The target is a DUF2218 domain-containing protein from Pseudokineococcus.

Target sequence: MGTTSQTTISSSSPLAPDVLVQRLVQALHGAAEVASNEDRTTLVFPPPASPVGDGPVGSAHLQAGAETVVVDCTAPDSEELSRVEDLLTTRLRTVDQAAADAVVWRRHE

Starting nanobody, numbered sequentially along the chain: QVQLQESGGGLVQAGGSLRLSCAVSGITLENINTYWYRQAPGKQRELVAIIDDEDQPYYADSAKGRFTISRDNTKNTVYLQMDNLKPEDTAVYYCNALIESTRYWGQGTQVTVSS

The two are predicted to dock like this:
């Protein structure tokens, strides 16, 4: 299971957790492929139409709970993992700056 | 060397079903993310389904409720069961695995759905 990390985004913003997920997915338009099931949304980096070497390589799972969104990232190595984390944080900032400023990624090797 | 080979495509009438297989050699699929993509003539390749490293399935909107992805680790093979097929599903279907920052693609299998 490659290199992984997790953050938990608090719903202290006015956006409900499921709406926050929707807005973050919209903010990632063109940067990720999106698929989902009943429980989670998965993001795949990069989309296959992207030029080679453009953007991070990895994936993220977004799970909206009652008051939080849990984000799990996976990448082949720590450099790509940092790129996934940075992209998500940057795009979250366009949706909810306070949430993005509070993000702390915890690594699980 | 990692190789992926799709099979199971063909011509089918609308409303019918097909089961695609992606046989993998050179690496064990267990705990590896595996994907189905498709590409219709004149369109960009698009994601259809994912089976992740914990065997959880995910679907693009176009596939939900009609397609089912699964994996058989004893056969090192990923499947895409496609039901209630529509002419819009006509495409070349590709399986893909992401291993150490490299995407490995199969050669594709043609699915043609007649009206």
């Amino acid at each position: 299971m490659g290199t992984t990390s997790q953050t938990t985004i608090s719903s202290s913003s006015p956006l409900a957790p499921d709406v926050l997920v929707q807005r973050l997915v919209q903010a990632l338009h063109g940067a990720a492929e999106v698929a989902s099931n009943e429980d989670r949304t998965t993001l795949v980096f990069p989309p296959p139409a992207s030029p080679v070497g453009d953007g991070p390589v990895g994936s993220a799972h977004l799970q909206a709970g009652a008051e939080t969104v849990v984000v799990d990232c996976t990448a082949p190595d720590s450099e790509e993992l940092s790129r996934v984390e940075d992209l998500l944080t940057t795009r979250l900032r366009t949706v909810d700056q306070a949430a993005a400023d509070a993000v702390v990624w915890r690594r699980h090797e | 060397q990692v190789q992926l080979q799709e099979s199971g495509g063909g011509l089918v009438q609308a409303g019918g079903s097909l089961r695609l297989s992606c046989a993998v050699s050179g690496i064990t699929l267990e705990n590896i993310n595996t994907y189905w993509y498709r590409q219709a003539p004149g369109k960009q390749r698009e994601l259809v389904a994912i089976i992740d490293d914990e065997d959880q399935p995910y679907y693009a909107d176009s596939a939900k409720g009609r397609f089912t992805i699964s994996r058989d680790n004893t056969k090192n093979t990923v499947y895409l069961q496609m039901d209630n097929l529509k002419p819009e599903d006509t495409a070349v279907y590709y399986c893909n695995a992401l291993i150490e920052s490299t995407r490995y693609w199969g050669q594709g299998t043609q699915v043609t759905v007649s009206s």

All structures, and every judgment of how a change affects binding, come from computation rather than measurement.

The first design combines I50R and Y59S in the nanobody's CDR2, and the calculation strongly disfavors it. In the starting design, Ile50 rests against target Ala35, and Tyr59 shares a main-chain hydrogen bond with target Ser36. The variant cannot be placed reliably, so its contacts are unknown. A charged arginine may be ill suited to a small nonpolar contact, but its effect cannot be separated from that of Y59S. The starting sequence remains the working design.

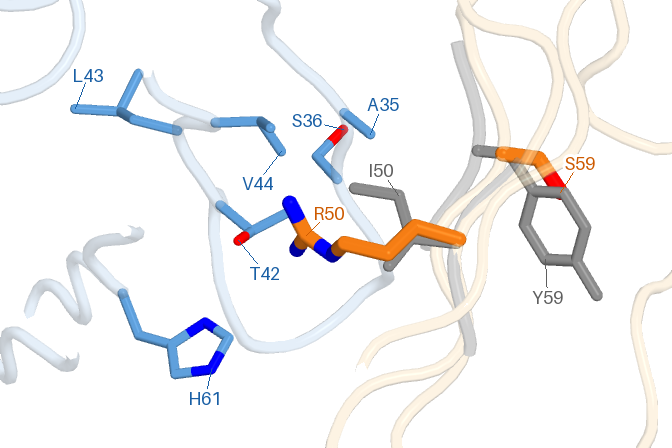
I50R and Y59S overlaid on the earlier pose, with old side chains gray, new ones orange and target residues, including Ala35 and Ser36, blue. These views use one predicted model apiece and draw its polar contacts as dashes; the description keeps to bonds found in a majority of the models.

With E54N and Y58G, both in CDR2, the modelled interface deteriorates. Binder Tyr58 lies across target Ala35, Ser36, Asn37, Arg40, Thr42 and His61, and hydrogen-bonds to Arg40. Glycine only grazes Ala35 and Ser36, while binder Asn54 loses the glancing contact that Glu54 has with Arg40. A few contacts form elsewhere, including binder Asp52 against target His61, but they apparently cannot make up for the missing ring.

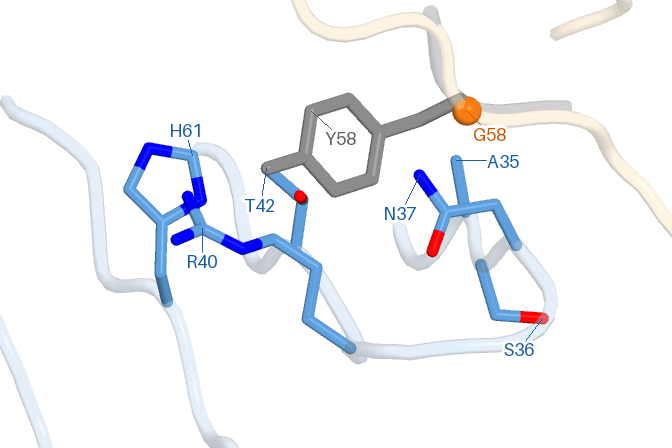
Y58G among target Ala35, Ser36, Asn37, Arg40, Thr42 and His61.

At the same positions, E54T and Y58L are predicted to weaken binding. Leucine keeps much of the tyrosine's packing but loses target Thr42 and His61, and it has no hydroxyl to offer target Arg40. Binder Thr54 and Gln56 now hydrogen-bond to that arginine, and binder Ile50 reaches Thr42. These replacements seem to be worth less than one broad aromatic side chain.

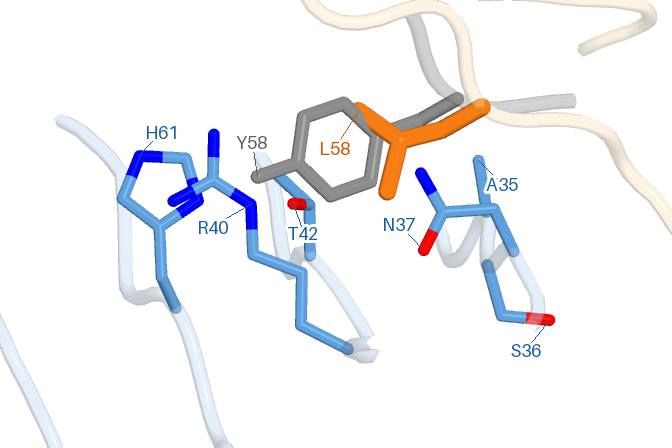
Y58L with target Ala35 to Asn37, Arg40, Thr42 and His61.

In CDR3, the pair E100G and S101Y is favored by the calculation. Binder Ser101 packs only against target Pro76, whereas Tyr101 spans target Val57, Pro76 and Glu80 and hydrogen-bonds to Asp77. Binder Glu100 has no stable contact, and the glycine replacing it brushes Val57 and Pro76. Binder Arg103 also settles against target Pro48. The tyrosine's wider footprint is a plausible cause, though removing a negative charge near an acidic patch may help too. Both substitutions enter the working design.

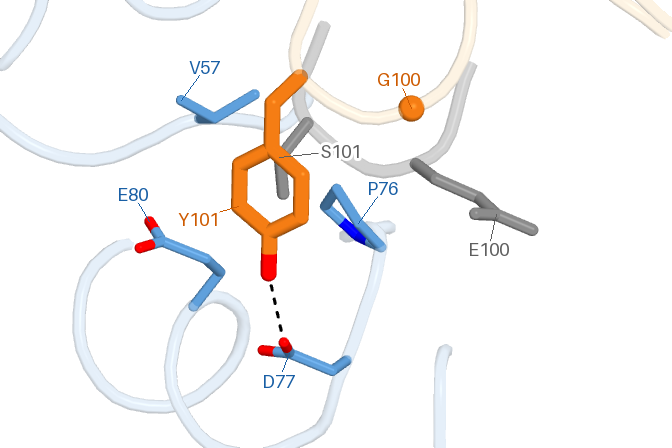
E100G and S101Y beside target Val57, Pro76, Asp77 and Glu80.

When D52T and Y58H are made in CDR2, the modelled interaction gets much weaker. In the working design both positions engage target Arg40, Asp52 through a salt bridge and Tyr58 through packing and a hydrogen bond. No dependable binding geometry emerges for the variant. Threonine lacks the charge and histidine has a shorter reach than tyrosine, so the pair may loosen two holds on the same arginine.

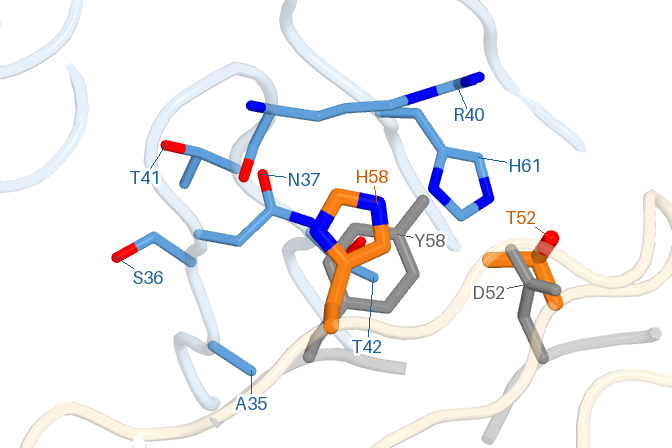
D52T and Y58H near target residues including Arg40, Thr42 and His61.

The single CDR2 substitution Q56Y is disfavored by the calculation. Binder Gln56 only skims target Arg40, while tyrosine packs against it. The contacts do not explain the result, which shows that added packing need not improve a prediction.

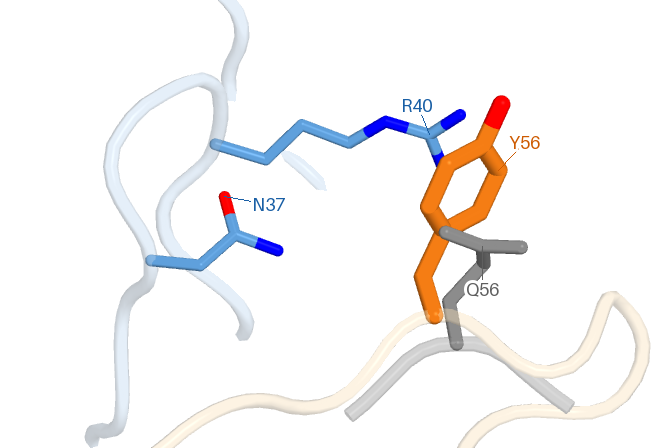
Q56Y next to target Asn37 and Arg40.

With I50F alone, the modelled interface deteriorates sharply. The binder's isoleucine sits against target Ala35, and the phenylalanine variant finds no convincing position on the target. Both side chains are hydrophobic, so shape is the likelier problem: a rigid ring may not fit where a compact, branched group does.

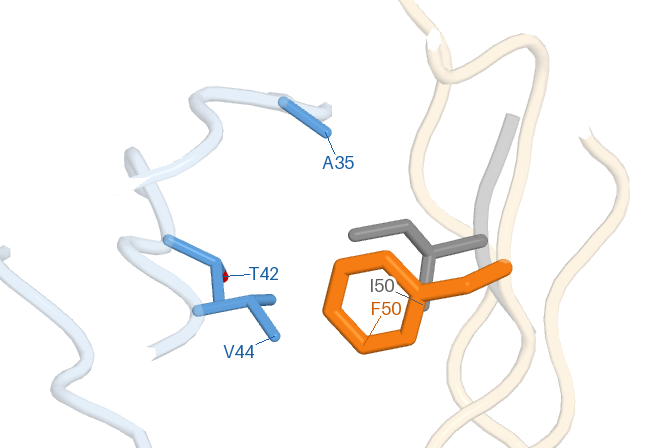
I50F facing target Ala35, Thr42 and Val44.

Y59W, also in CDR2, leaves predicted binding about the same. Tryptophan keeps the main-chain hydrogen bond to target Ser36 and adds packing against target Asn37. A bond between backbones does not directly involve the side chain, which may be why either ring serves. The working design retains Tyr59.

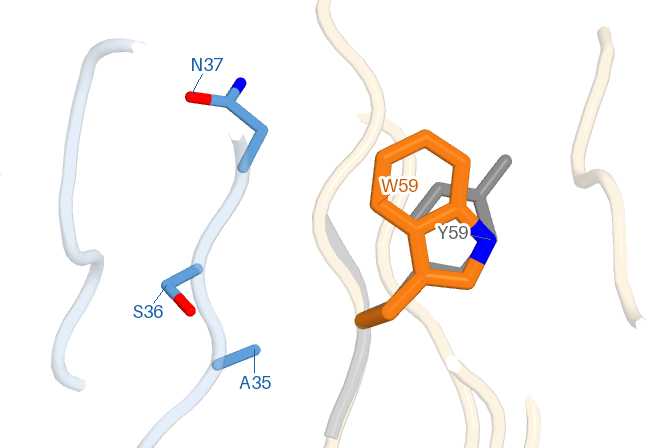
Y59W alongside target Ala35, Ser36 and Asn37.

The design carrying E54R and Y58M is predicted to bind more weakly. Binder Arg54 brings a positive charge close to target Arg40. Methionine covers most of the surface that Tyr58 does, but loses target His61 and the hydrogen bond to Arg40, although binder Asp52 picks up a contact with His61. Charge repulsion, loss of the tyrosine or both could be responsible.

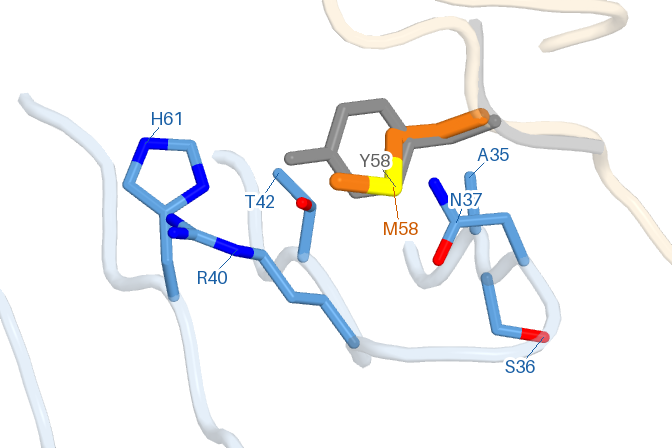
Y58M with target Ala35 to Asn37, Arg40, Thr42 and His61.

Pairing D52F in CDR2 with Y101D in CDR3 is strongly disfavored by the calculation. The first substitution removes the carboxylate that pairs with target Arg40. The second removes the ring lying over target Val57 and Pro76 and would put an acid near target Asp77 and Glu80. Either could be costly, but the modelled complex is too uncertain to show what the new residues do.

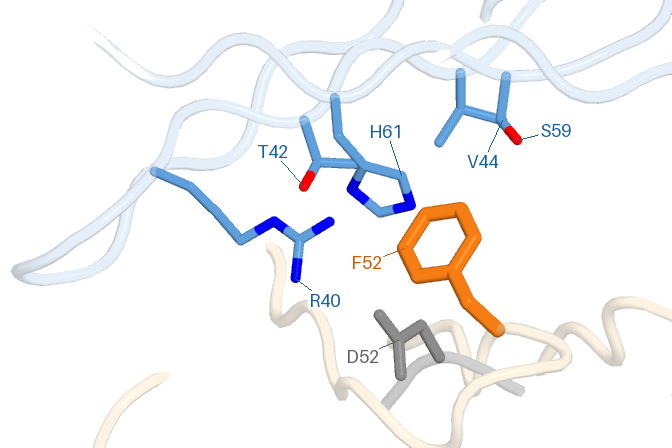
D52F amid target Arg40, Thr42, Val44, Ser59 and His61.

Y35Q in CDR1, together with D52K, is predicted to weaken binding greatly. Binder Tyr35 covers target Val44, a nonpolar contact that glutamine would probably make less well. Lysine reverses the charge of binder Asp52, potentially turning attraction to target Arg40 into repulsion. The variant has no trustworthy bound arrangement, so both explanations are inferences from the working design.

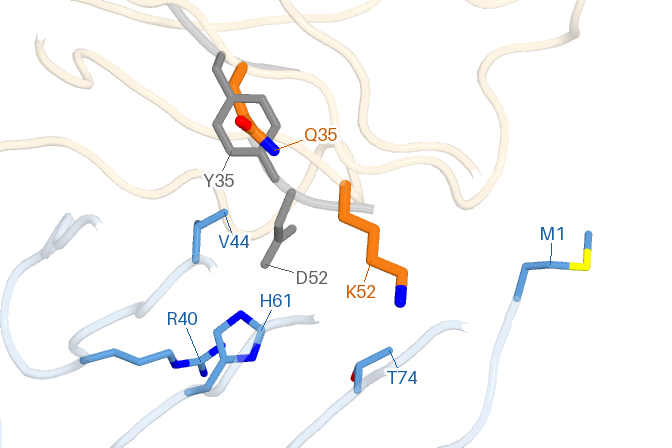
Y35Q and D52K with target residues including Arg40, Val44 and His61.

With Y58L in CDR2 and R103E in CDR3, the modelled interaction gets far weaker. Leucine again gives up target His61 and the hydrogen bond to target Arg40. Binder Glu103 makes no lasting contact where arginine meets target Pro48, and the binder's framework residue Trp105 also comes away from that proline. The drop is larger than in the earlier Leu58 design, suggesting that Glu103 adds a cost, although the two designs differ elsewhere too.

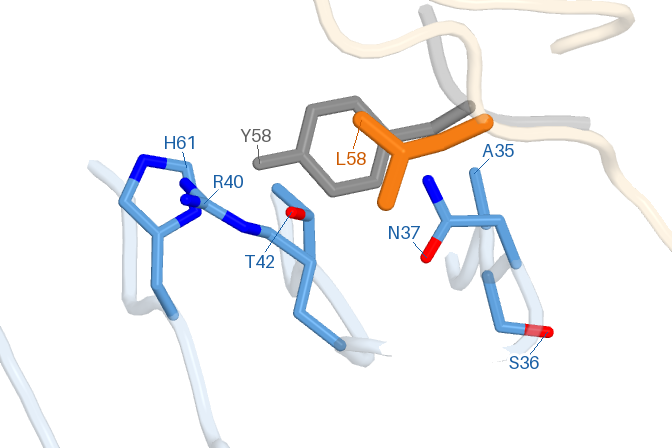
Y58L against target Ala35, Ser36, Asn37, Arg40, Thr42 and His61.

E54D makes no appreciable difference to the modelled interface. Binder Glu54 is only just in reach of target Arg40, and the shorter aspartate keeps the charge without any consistent contact. That marginal touch appears to contribute little, and Glu54 stays.

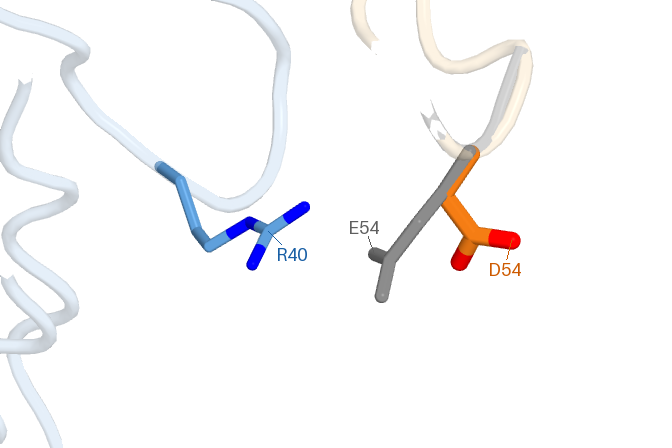
E54D near target Arg40.

The calculation is likewise indifferent to L29I in CDR1 combined with R103Y in CDR3. Neither side chain at binder position 29 holds a contact with the target. Binder Tyr103 preserves the packing against target Pro48 and hydrogen-bonds to the backbone of target Pro46, while binder Tyr101 gains packing with target Asp77. A positive charge at position 103 therefore seems dispensable. Neither substitution is carried forward.

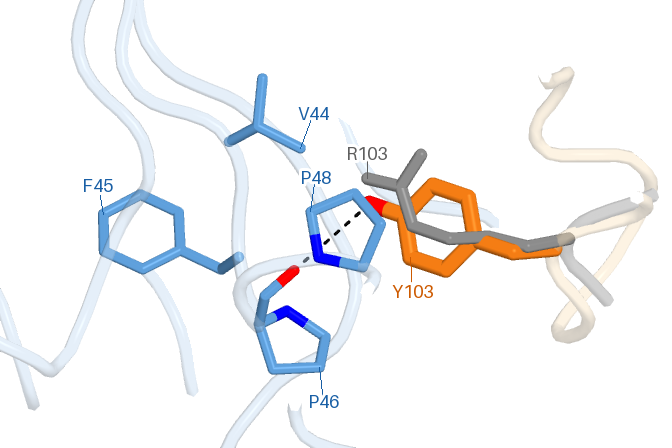
R103Y beside target Val44, Phe45, Pro46 and Pro48.

I50K with R103F makes the modelled interface deteriorate severely. The original binder residues lie against target Ala35 and Pro48 respectively, and the variant cannot be positioned with any certainty. Because position 103 tolerates tyrosine, while designs with arginine or phenylalanine at position 50 fare very poorly, the lysine is the likelier cause, though it is not tested alone.

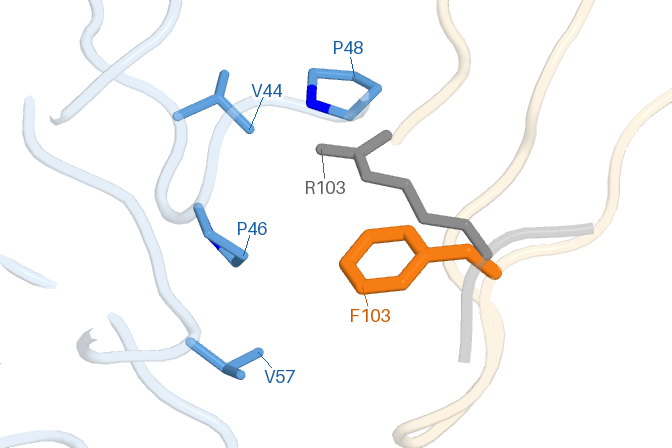
R103F overlaid on the earlier pose, with target Val44, Pro46, Pro48 and Val57.

The adjacent CDR2 substitutions Q56D and P57R are predicted to strengthen binding. Binder Asp56 turns a faint contact with target Arg40 into a salt bridge, while binder Asp52 loses its own bridge to that residue. Binder Arg57 keeps the backbone hydrogen bond that proline makes to target Asn37. Elsewhere, the backbone of binder Leu47 gains a hydrogen bond to target Glu33, and binder Arg103 leaves target Pro48. Position 56 may be a better place from which to pair with Arg40, or replacing proline may let the backbone settle differently. The working design takes both substitutions.

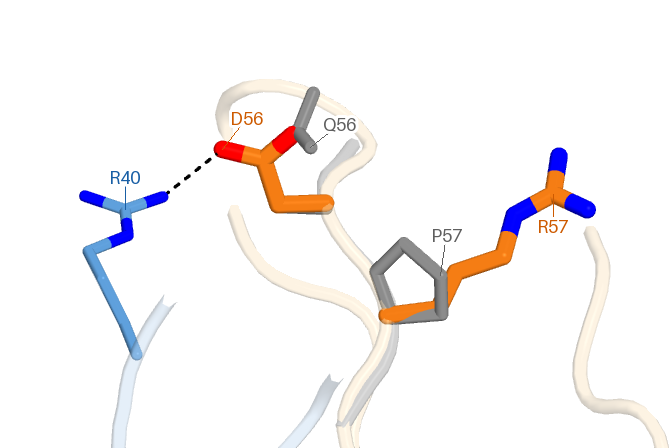
Q56D and P57R with target Arg40.

Y35T and Y58D together are heavily disfavored by the calculation. They strip two aromatic rings from the binder, one over target Val44 and one across the patch that includes target Ala35, Arg40 and His61. No reliable complex is obtained. Aspartate could in principle pair with Arg40, but two small polar residues probably cannot replace so much packing.

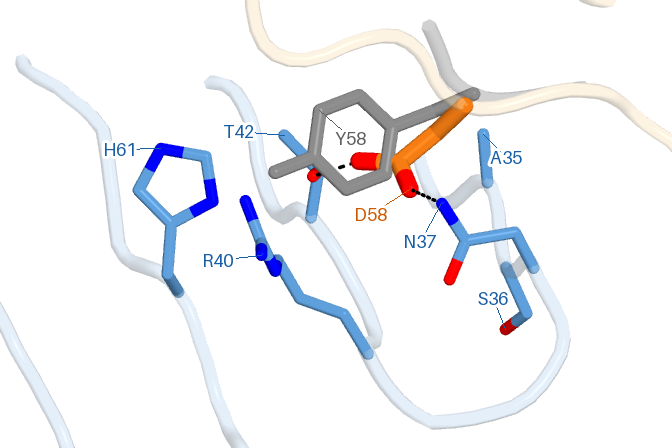
Y58D among target Ala35 to Asn37, Arg40, Thr42 and His61.

With L98R in CDR3, the modelled interface improves. Binder Leu98 makes only light contact with target Phe45 and Val57, whereas arginine hydrogen-bonds to the backbone of target Phe45 and Gly58. Binder Tyr101 also packs against Val57 in this model. As the only substitution, L98R earns the credit, probably because its long side chain carries hydrogen-bond donors to carbonyls that leucine cannot satisfy. It joins the working design.

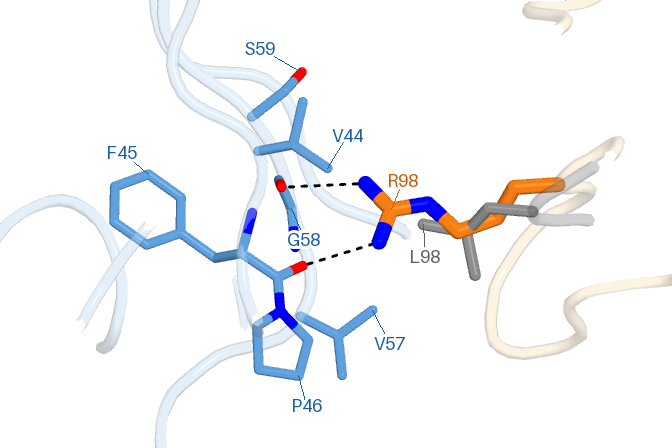
L98R with target Val44 to Pro46 and Val57 to Ser59.

The best design overall carries Q56D, P57R, L98R, E100G and S101Y. Its interface is modelled with confidence, and it is predicted to bind far better than the starting nanobody.

Final sequence: QVQLQESGGGLVQAGGSLRLSCAVSGITLENINTYWYRQAPGKQRELVAIIDDEDDRYYADSAKGRFTISRDNTKNTVYLQMDNLKPEDTAVYYCNARIGYTRYWGQGTQVTVSS

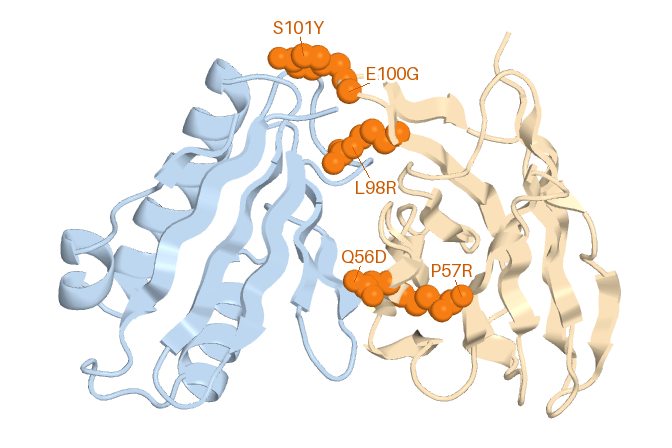
The whole final complex, with the target pale blue, the binder pale orange and the side chains that differ from the start as orange spheres.

Against this target, the predictions favor a CDR2 built around Tyr58, whose ring covers the surface from target Ala35 to His61 and which hydrogen-bonds to target Arg40. Every design that replaces it does worse, although each also carries a second substitution. The predictions also favor compact, hydrophobic isoleucine at binder position 50 and an acidic partner for Arg40, best supplied here by Asp56 alongside Arg57. Binder positions 57 and 59 bond through their backbones and allow some change of side chain.

In CDR3, the preferred residues are a long hydrogen-bond donor, Arg98, for the backbone of target Phe45 and Gly58, and Tyr101, accompanied by Gly100, for the patch around target Pro76 and Asp77. Binder position 103 accepts arginine or tyrosine. The best design also keeps Tyr35 on target Val44, along with untested framework contacts such as Tyr37 and Trp105 on target Pro48.

The predictions argue against a bulky aromatic at binder position 50 and tyrosine at 56. With less certainty, since these substitutions come in pairs, they also discourage positive charge at 50, 52 or 54, acids at 101 or 103, and smaller residues in place of the tyrosines at 35 and 58.